A glutamate sits on a strand of this SnoaL-like domain-containing protein from Bacteroidota, a negative charge amid leucine and valine side chains. It is part of the site addressed here by a 118-residue nanobody. All structures and binding effects come from computer modelling, with nothing measured.

Target: MENLKTFFQELYYNFNTRKIDLVIARMTDDVKWANGMEGGYVFRHKGVKEYWTRQFTMIRSNVTPLEIEQEKDLVKIKVHQVVHDLNETLLSDEIVYHYFRMRGDRIAGFDIGKAP

Starting nanobody: QVQLQESGGGLVQAGGSLRLSCAASAALSSFYMMGWYRQAPGKERAAAAAAFGNGNTVAADSVKGRFTISRDNAKNTVYLQMNSLKPEDTAVYYCAAADRERPSVKYWGQGTQVTVSS

Co-folded model of the target and the binder:
């Protein structure tokens, strides 16, 4: 498995530059992905791709990982998330937490919020 | 537990206006985002307009210039002013909110029907 820090730095870089097929390629076929914008979850590669395609018609997110912690298959990442509309108007500037459930070298699950 | 209660839906002629209200059971400052989503017949629910903690807003292209989202912090209420309504605006409108600990939509209202006649 490549270095955890490098893995997620590249993942967020690809997301921030809208290279979503590269991000999705790091997911398991059966991925369960939190839908932050619409609530609930999207599933599998198609579900994630459709969700991000809709999101990019309204906003631009820039997500920077700050701190990475891992316990077994759970990775917790403190991120700085900055969101603009398509005209570069600031909508949000927050510190949030991302949770990734790993299966081997791939992401099987993603959630947003606070650790239990 | 946060509750959201919509009101103000109804039947209106094309070109008309409606104002939707969403009363929250918690202070609006506790939310990362509050917004209005809509589900037209045969369509998936989609964002119409949203307000963020800094007071700035976003709207879908289909409603930009016609719909305005606003807040009354003292009343814990979010409004959607809908002007120049079109038949394609017919949908169930949902108030939604994301709290700051989980910046994803967590709370939904029951929905209010808006019907725009020709």
């Amino acid at each position: 498995m490549e270095n955890l820090k490098t893995f997620f730095q590249e993942l967020y870089y690809n997301f921030n530059t809208r290279k979503i097929d590269l991000v999705i390629a790091r997911m398991t076929d059966d991925v369960k992905w939190a839908n932050g914008m619409e609530g609930g979850y999207v599933f599998r590669h198609k579900g994630v791709k459709e969700y991000w395609t809709r999101q990019f018609t309204m906003i631009r997110s820039n997500v920077t990982p700050l701190e990475i912690e891992q316990e077994k298959d759970l990775v917790k990442i403190k991120v700085h998330q900055v969101v603009h509309d398509l005209n570069e108007t600031l909508l949000s500037d927050e510190i949030v937490y991302h949770y990734f459930r790993m299966r081997g070298d791939r992401i099987a699950g993603f959630d947003i919020g606070k650790a239990p | 537990q946060v509750q959201l209660q919509e009101s103000g839906g109804g039947l209106v002629q094309a070109g008309g206006s409606l104002r939707l209200s969403c009363a929250a059971s918690a202070a609006l400052s506790s939310f990362y985002m509050m917004g209005w989503y809509r589900q037209a017949p045969g369509k998936e629910r989609a964002a119409a307009a949203a307000a963020f903690g800094n007071g700035n807003t976003v709207a879908a292209d289909s409603v930009k210039g016609r719909f305005t989202i606003s807040r009354d912090n003292a009343k814990n209420t979010v409004y959607l002013q809908m002007n120049s309504l079109k038949p394609e605006d017919t949908a169930v409108y949902y108030c939604a909110a994301a709290d700051r600990e989980r910046p994803s939509v967590k709370y939904w209202g029951q929905g209010t029907q808006v019907t725009v006649s020709s």

Residues are numbered sequentially along each chain, without an antibody numbering scheme. The nanobody's CDR2 meets the target around Leu90 and Leu91, while CDR3 reaches Gly36, the glutamate (Glu94) and the stretch from Ile112 to Lys114. Each mutant is compared with the parent sequence, the best design up to that point.

## M34V+E101A

What happens when two side chains shrink? Met34 in CDR1 has no stable contact with the target, while Glu101 in CDR3 forms a salt bridge with the target's Lys114.

Result: Predicted affinity rises sharply, and this mutant becomes the parent sequence. Ala101 still rests against Lys114, Val34 makes no lasting contact, and the binder's Arg102 gains packing on the target's Ile112. The salt bridge appears dispensable, though neither substitution can be credited alone.

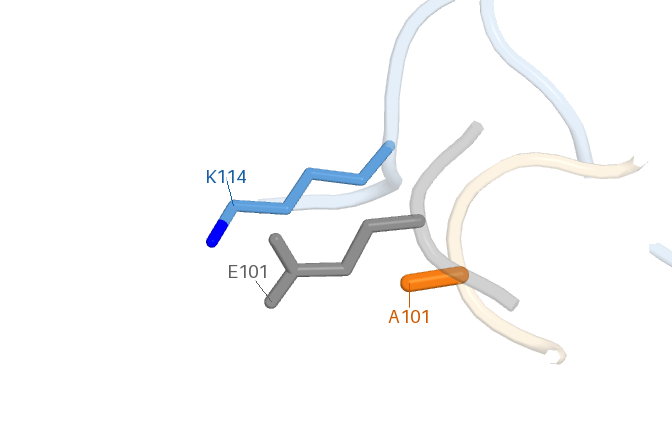
E101A beside Lys114, with the old side chain gray, the new one orange and target residues blue. Only one of the repeated predictions is pictured each time, with dashes for its possible hydrogen bonds; only those that persist from model to model count as bonds in the text.

## V105I

Is there room for another carbon at position 105? This CDR3 valine makes a backbone-to-backbone hydrogen bond with the target's Gly36 and lies against Met37 and Glu38.

Result: The substitution is expected to hurt badly, and the model cannot place the nanobody with confidence. A larger side chain may crowd a spot where the two backbones must come close.

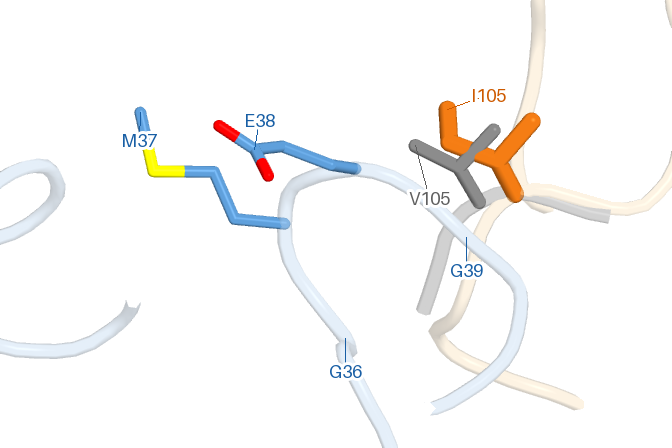
V105I with target residues Gly36 through Gly39.

## R102T

How does a short side chain fare at position 102? Arg102 packs against the target's Ile112 and hydrogen-bonds to its backbone.

Result: Predicted affinity increases, so Thr102 is kept. It lies against the target's Gly113 and Lys114 and gives up the hydrogen bond. That bond seems unnecessary, but the contacts do not explain the gain.

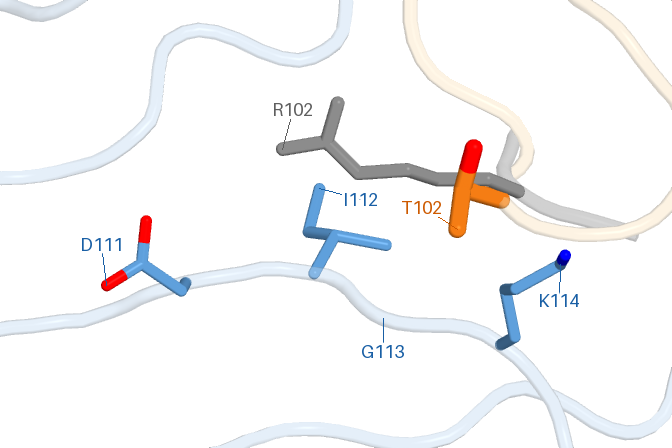
R102T with target residues Asp111 through Lys114.

## V105L

Does leucine suit position 105? Val105 now touches the target's Glu38 and Gly39, alongside its backbone bond to Gly36.

Result: Predicted affinity falls steeply. Leu105 keeps the packing but loses the hydrogen bond. Together with the isoleucine mutant, this suggests that extra bulk holds the backbones apart.

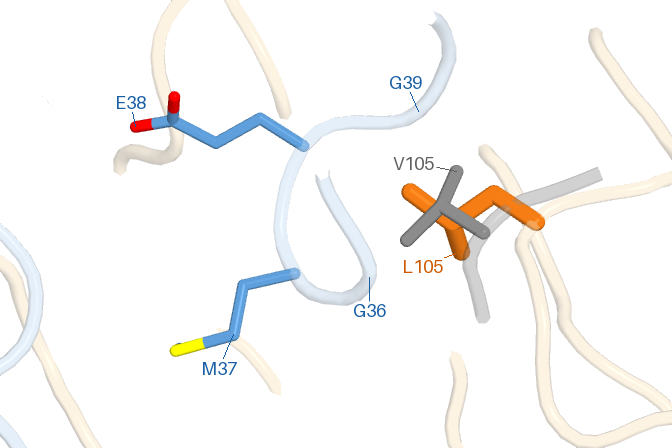
V105L with target residues Gly36 through Gly39.

## P103N

What if CDR3 trades its proline for asparagine? Pro103 rests on Val96, in a target strand.

Result: The substitution is predicted to be helpful and is carried forward. Asn103 touches the same valine. In the framework, Glu44 gains a salt bridge with the target's Arg54, while Tyr37 stops packing on the target's Glu38. Removing the proline ring may let the loop settle differently.

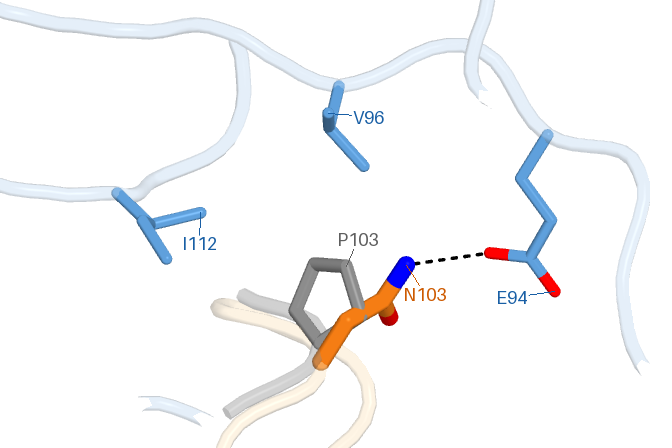
P103N near the target's Glu94, Val96 and Ile112.

## S104P

Can proline go one position along? Ser104 in CDR3 sits against the target's Gly36.

Result: A large drop in affinity is predicted, with no reliable binding pose. Proline restricts the backbone and has no amide hydrogen, so it may distort the loop just before the bond made by Val105.

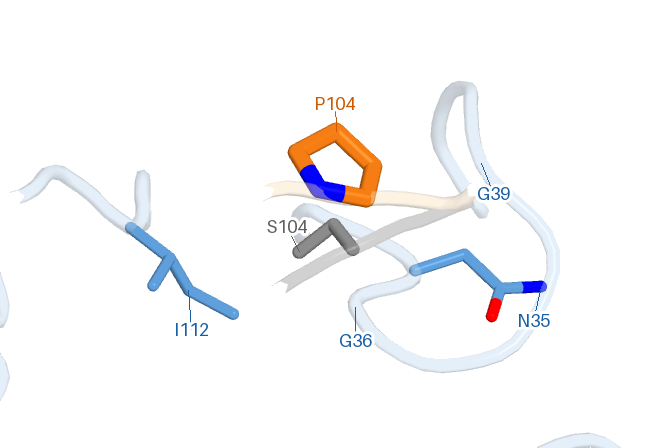
S104P near the target's Asn35, Gly36, Gly39 and Ile112.

## F52R

What does a positive charge do at position 52? Phe52 in CDR2 leans on Leu91, in a target strand.

Result: This is predicted to be very harmful, and no convincing complex emerges. An aromatic ring is a natural partner for leucine, whereas arginine probably pays to shed water against that nonpolar surface.

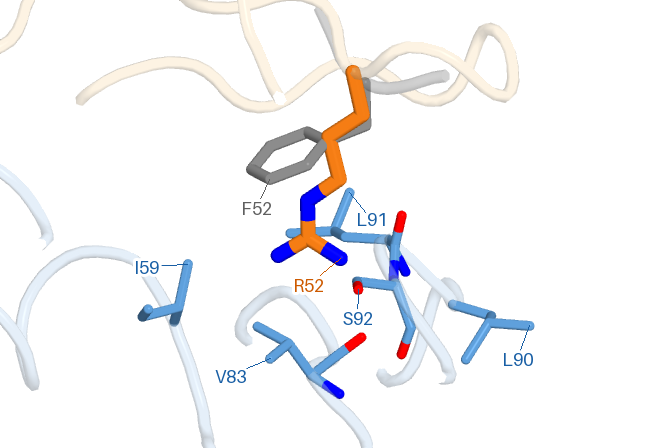
F52R, overlaid on the parent's pose, near the target's Ile59, Val83 and Leu90 through Ser92.

## Y32H+T102I

How do a smaller ring and a greasier side chain work together? Tyr32 in CDR1 hydrogen-bonds to the target's Ser92 and packs against both Ser92 and Glu94. Thr102 currently touches the target's Ile112.

Result: Predicted affinity decreases greatly. His32 retains the hydrogen bond without the packing, and Ile102 only grazes the target. The binder's Arg100 also loses its salt bridge to Glu94. Weaker support around that glutamate is a plausible cause, but either substitution could be responsible.

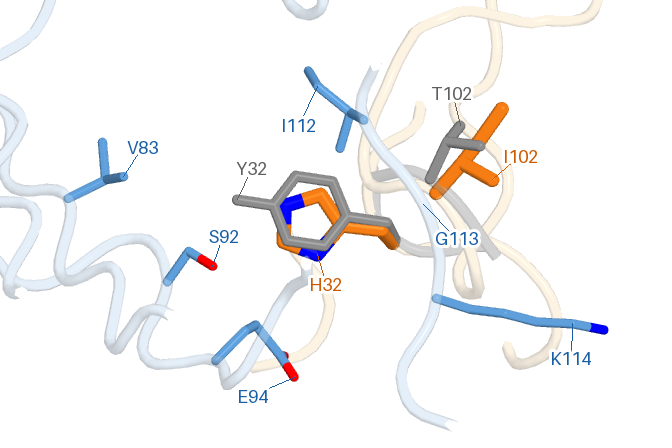
Y32H+T102I with the target's Ser92, Glu94 and Ile112 through Lys114.

## A101D+S104Y

What comes of adding an acid and an aromatic ring to CDR3? Ala101 brushes the target's Gly113 and Lys114, and Ser104 touches Gly36.

Result: The pair is expected to hurt considerably. Asp101 meets Lys114 without forming a salt bridge. Tyr104 spreads over the target's Ala34, Asn35, Gly36, Gly39, Gly40 and Ile112, hydrogen-bonding to the Gly40 backbone. More contact need not mean a better fit, and the cost cannot be assigned to one substitution.

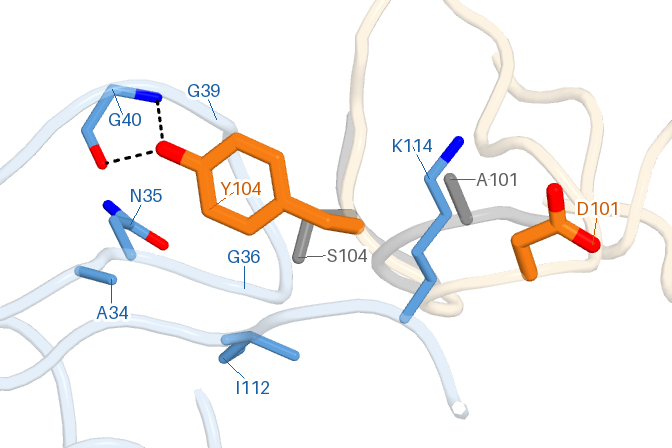
A101D+S104Y with the target's Ala34 through Gly36, Gly39, Gly40, Ile112 and Lys114.

## M33F

Does an aromatic ring matter at position 33? Met33 in CDR1 has no consistent contact with the target.

Result: Predicted affinity rises, and Phe33 joins the parent sequence. The ring only skims the target's Met37, and the binder's Glu44 loses its salt bridge. So little contact hardly explains the gain, though the ring might help shape the nanobody's own surface.

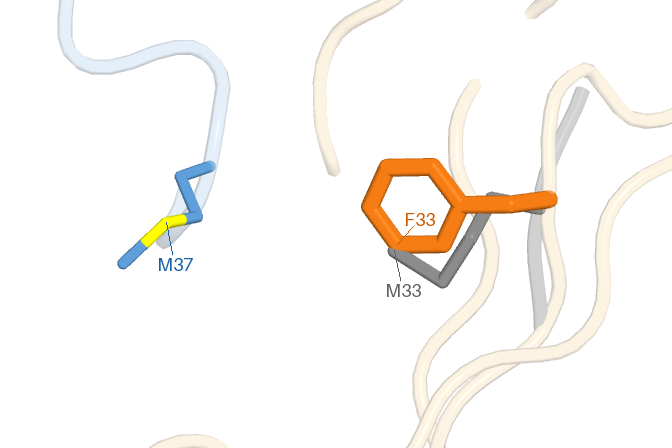
M33F near the target's Met37.

## T102R

What if arginine returns to position 102? Thr102 packs against the target's Ile112.

Result: The reversal is predicted to be harmless but no better, so threonine stays. Arg102 regains its bond to the Ile112 backbone and adds a salt bridge to the target's Asp111. Threonine's earlier advantage apparently depended on the surrounding sequence.

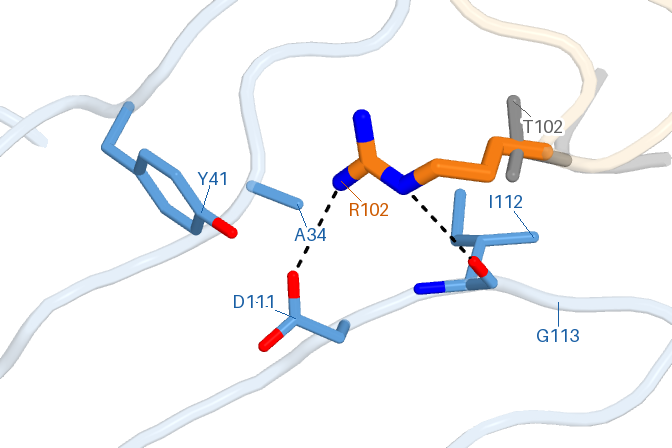
T102R near the target's Ala34, Tyr41 and Asp111 through Gly113.

## N56T

Can one small polar residue replace another? Asn56 in CDR2 packs on the target's Thr89 and hydrogen-bonds to the backbone of Leu90.

Result: Predicted affinity falls a long way. Thr56 makes only glancing contact, and the binder's Val58 loses touch with the target's Asp85. Threonine's shorter reach probably keeps it from making the bond that the amide made.

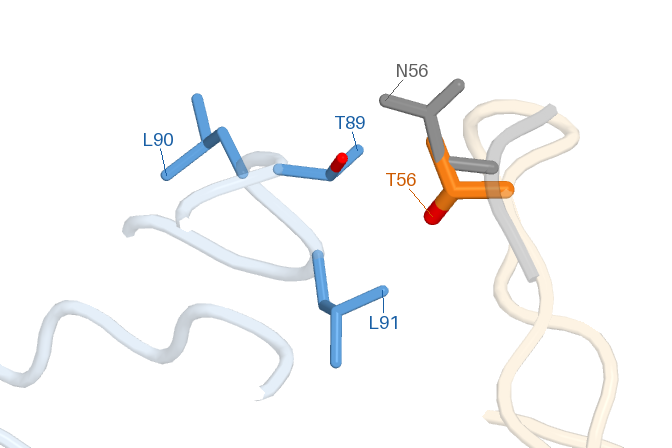
N56T with the target's Thr89, Leu90 and Leu91.

## N54R

How does a long, charged side chain fare at position 54? The binder's Asn54, also in CDR2, makes its own hydrogen bond to the target's Leu90 backbone.

Result: The substitution is expected to hurt severely. The arginine finds no steady partner, and the binder's Asn56 slips off the target's Thr89. The loss likely reflects both the missing bond and a disturbed neighbor.

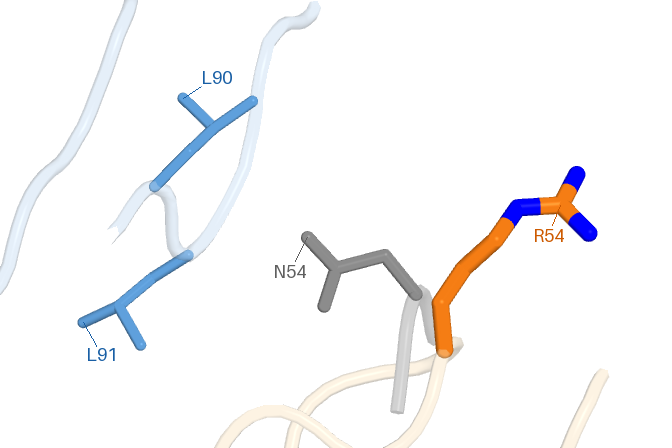
N54R near the target's Leu90 and Leu91.

## N54Y

What about tyrosine here? It replaces the Asn54 amide that bonds to the target's Leu90 with a ring and a hydroxyl.

Result: Again, predicted affinity decreases sharply. Tyr54 makes no lasting contact, and the binder's Asn56 once more loses its packing on Thr89. Bulk seems to unsettle this part of CDR2, whether charged or aromatic.

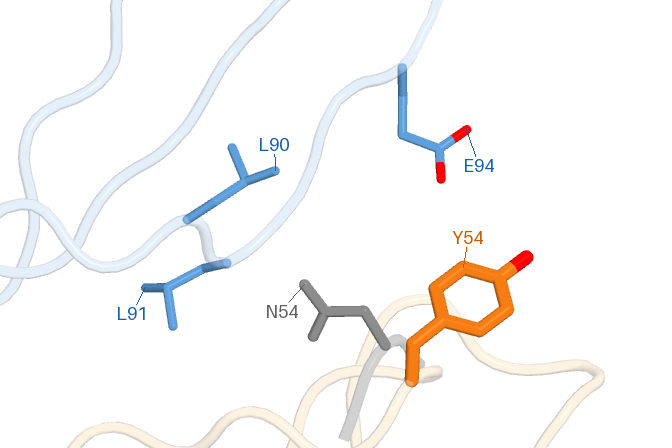
N54Y near the target's Leu90, Leu91 and Glu94.

## T57L

Does leucine suit position 57? Thr57 in CDR2 lightly touches the target's Asp85 and Leu91.

Result: The change is predicted to be harmful. Leu57 only brushes Leu91. The binder's Asn54 shifts its backbone partner from Leu90 to Leu91, and Asn56 leaves Thr89, hinting at a displaced loop. Farther away, the binder's Glu44 regains its bridge to the target's Arg54 but nears the like-charged Glu50.

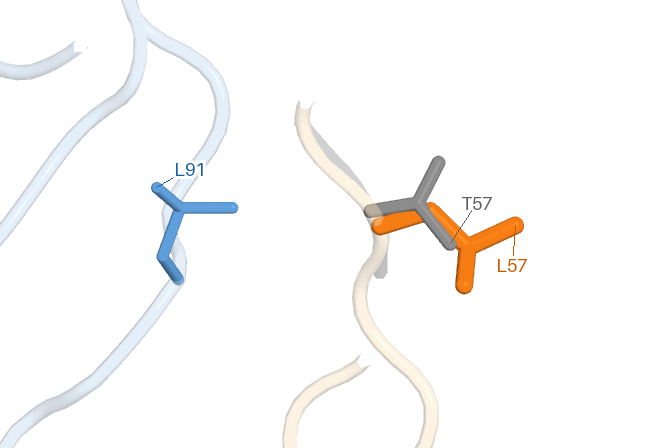
T57L near the target's Leu91.

## N54A

What happens with just a methyl group at position 54? Alanine removes the amide that links Asn54 to the target's Leu90.

Result: Predicted affinity falls, though less than with arginine or tyrosine. Ala54 has no stable contact, but its neighbors keep theirs. This suggests that the hydrogen bond has value of its own.

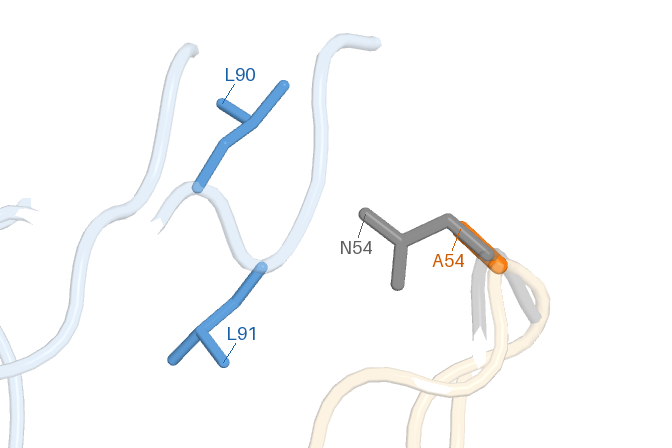
N54A near the target's Leu90 and Leu91.

## N54G

And with no side chain at all? Glycine swaps the bond between Asn54 and the target's Leu90 for backbone freedom.

Result: This too is expected to hurt. Gly54 makes no steady contact, and flexibility apparently cannot make up for the bond. At this position, the small replacements cost less than the large ones.

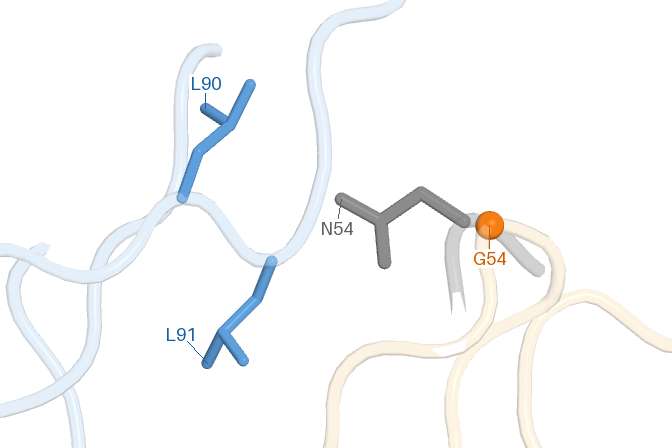
N54G near the target's Leu90 and Leu91.

## N56F

Can a ring take the place of Asn56? The asparagine lies against the target's Thr89 and bonds to the Leu90 backbone.

Result: Predicted affinity drops heavily, and the binding pose becomes uncertain. Phenylalanine's side chain cannot form that hydrogen bond. As with threonine, the missing amide is the likely problem.

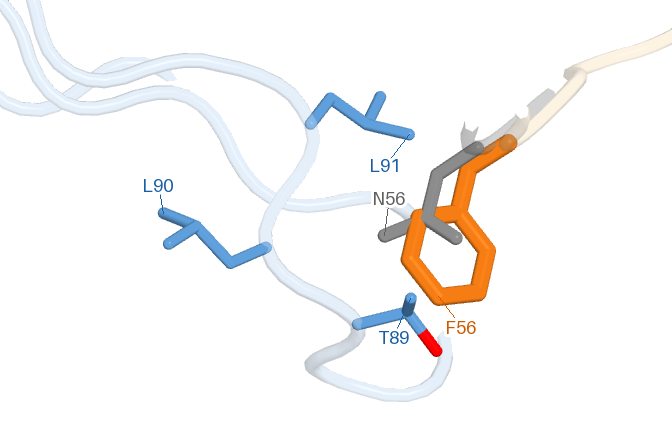
N56F with the target's Thr89, Leu90 and Leu91.

## F33L

Does leucine serve at position 33? Phe33 makes only faint contact with the target's Met37.

Result: The substitution is predicted to be very harmful. Leu33 has no steady target contact, the binder's Val58 loses Asp85, and Thr102 picks up Gly113. With methionine also trailing phenylalanine, the ring's shape may matter indirectly.

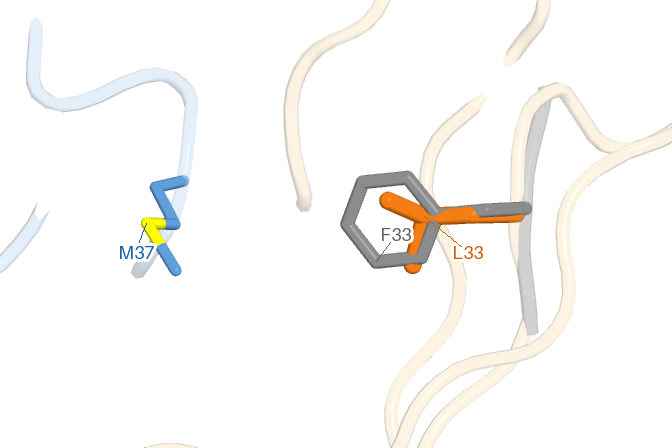
F33L near the target's Met37.

## What this target wants

The best design is M33F+M34V+E101A+R102T+P103N, with a confidently modelled interface and much higher predicted affinity than the start.

Final nanobody: QVQLQESGGGLVQAGGSLRLSCAASAALSSFYFVGWYRQAPGKERAAAAAAFGNGNTVAADSVKGRFTISRDNAKNTVYLQMNSLKPEDTAVYYCAAADRATNSVKYWGQGTQVTVSS

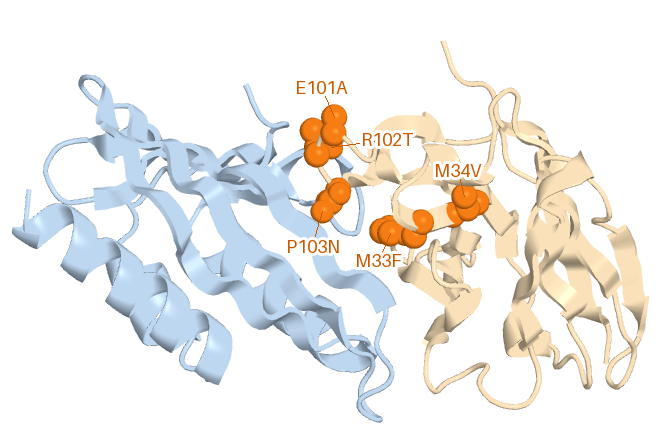
The final complex, with the target pale blue, the nanobody pale orange and the changed side chains as orange spheres.

The predictions favor a binder that meets the target's exposed backbone with compact residues. Asparagines at binder positions 54 and 56 bond to the target's Leu90, and valine at 105 lets the main chain pair with Gly36. The framework's Tyr37, which was never varied, bonds to the target's Met37 backbone.

Nonpolar packing supports these bonds: the binder's Phe52 and Val58 cover the target's Leu91, and Ala47 and Val58 meet its Met58. Tyr32 and Arg100 attend to the target's Glu94, though neither was tested alone. The models also prefer phenylalanine at binder position 33, asparagine over proline at 103, and alanine at 101 together with valine at 34. Position 102 accepts threonine or arginine.

The predictions argue against replacing either Asn54 or Asn56, enlarging Val105, or placing arginine at 52, proline at 104, or leucine at 33 or 57. Extra contacts and salt bridges do not reliably raise predicted affinity here, so they are a poor trade for the backbone hydrogen bonds.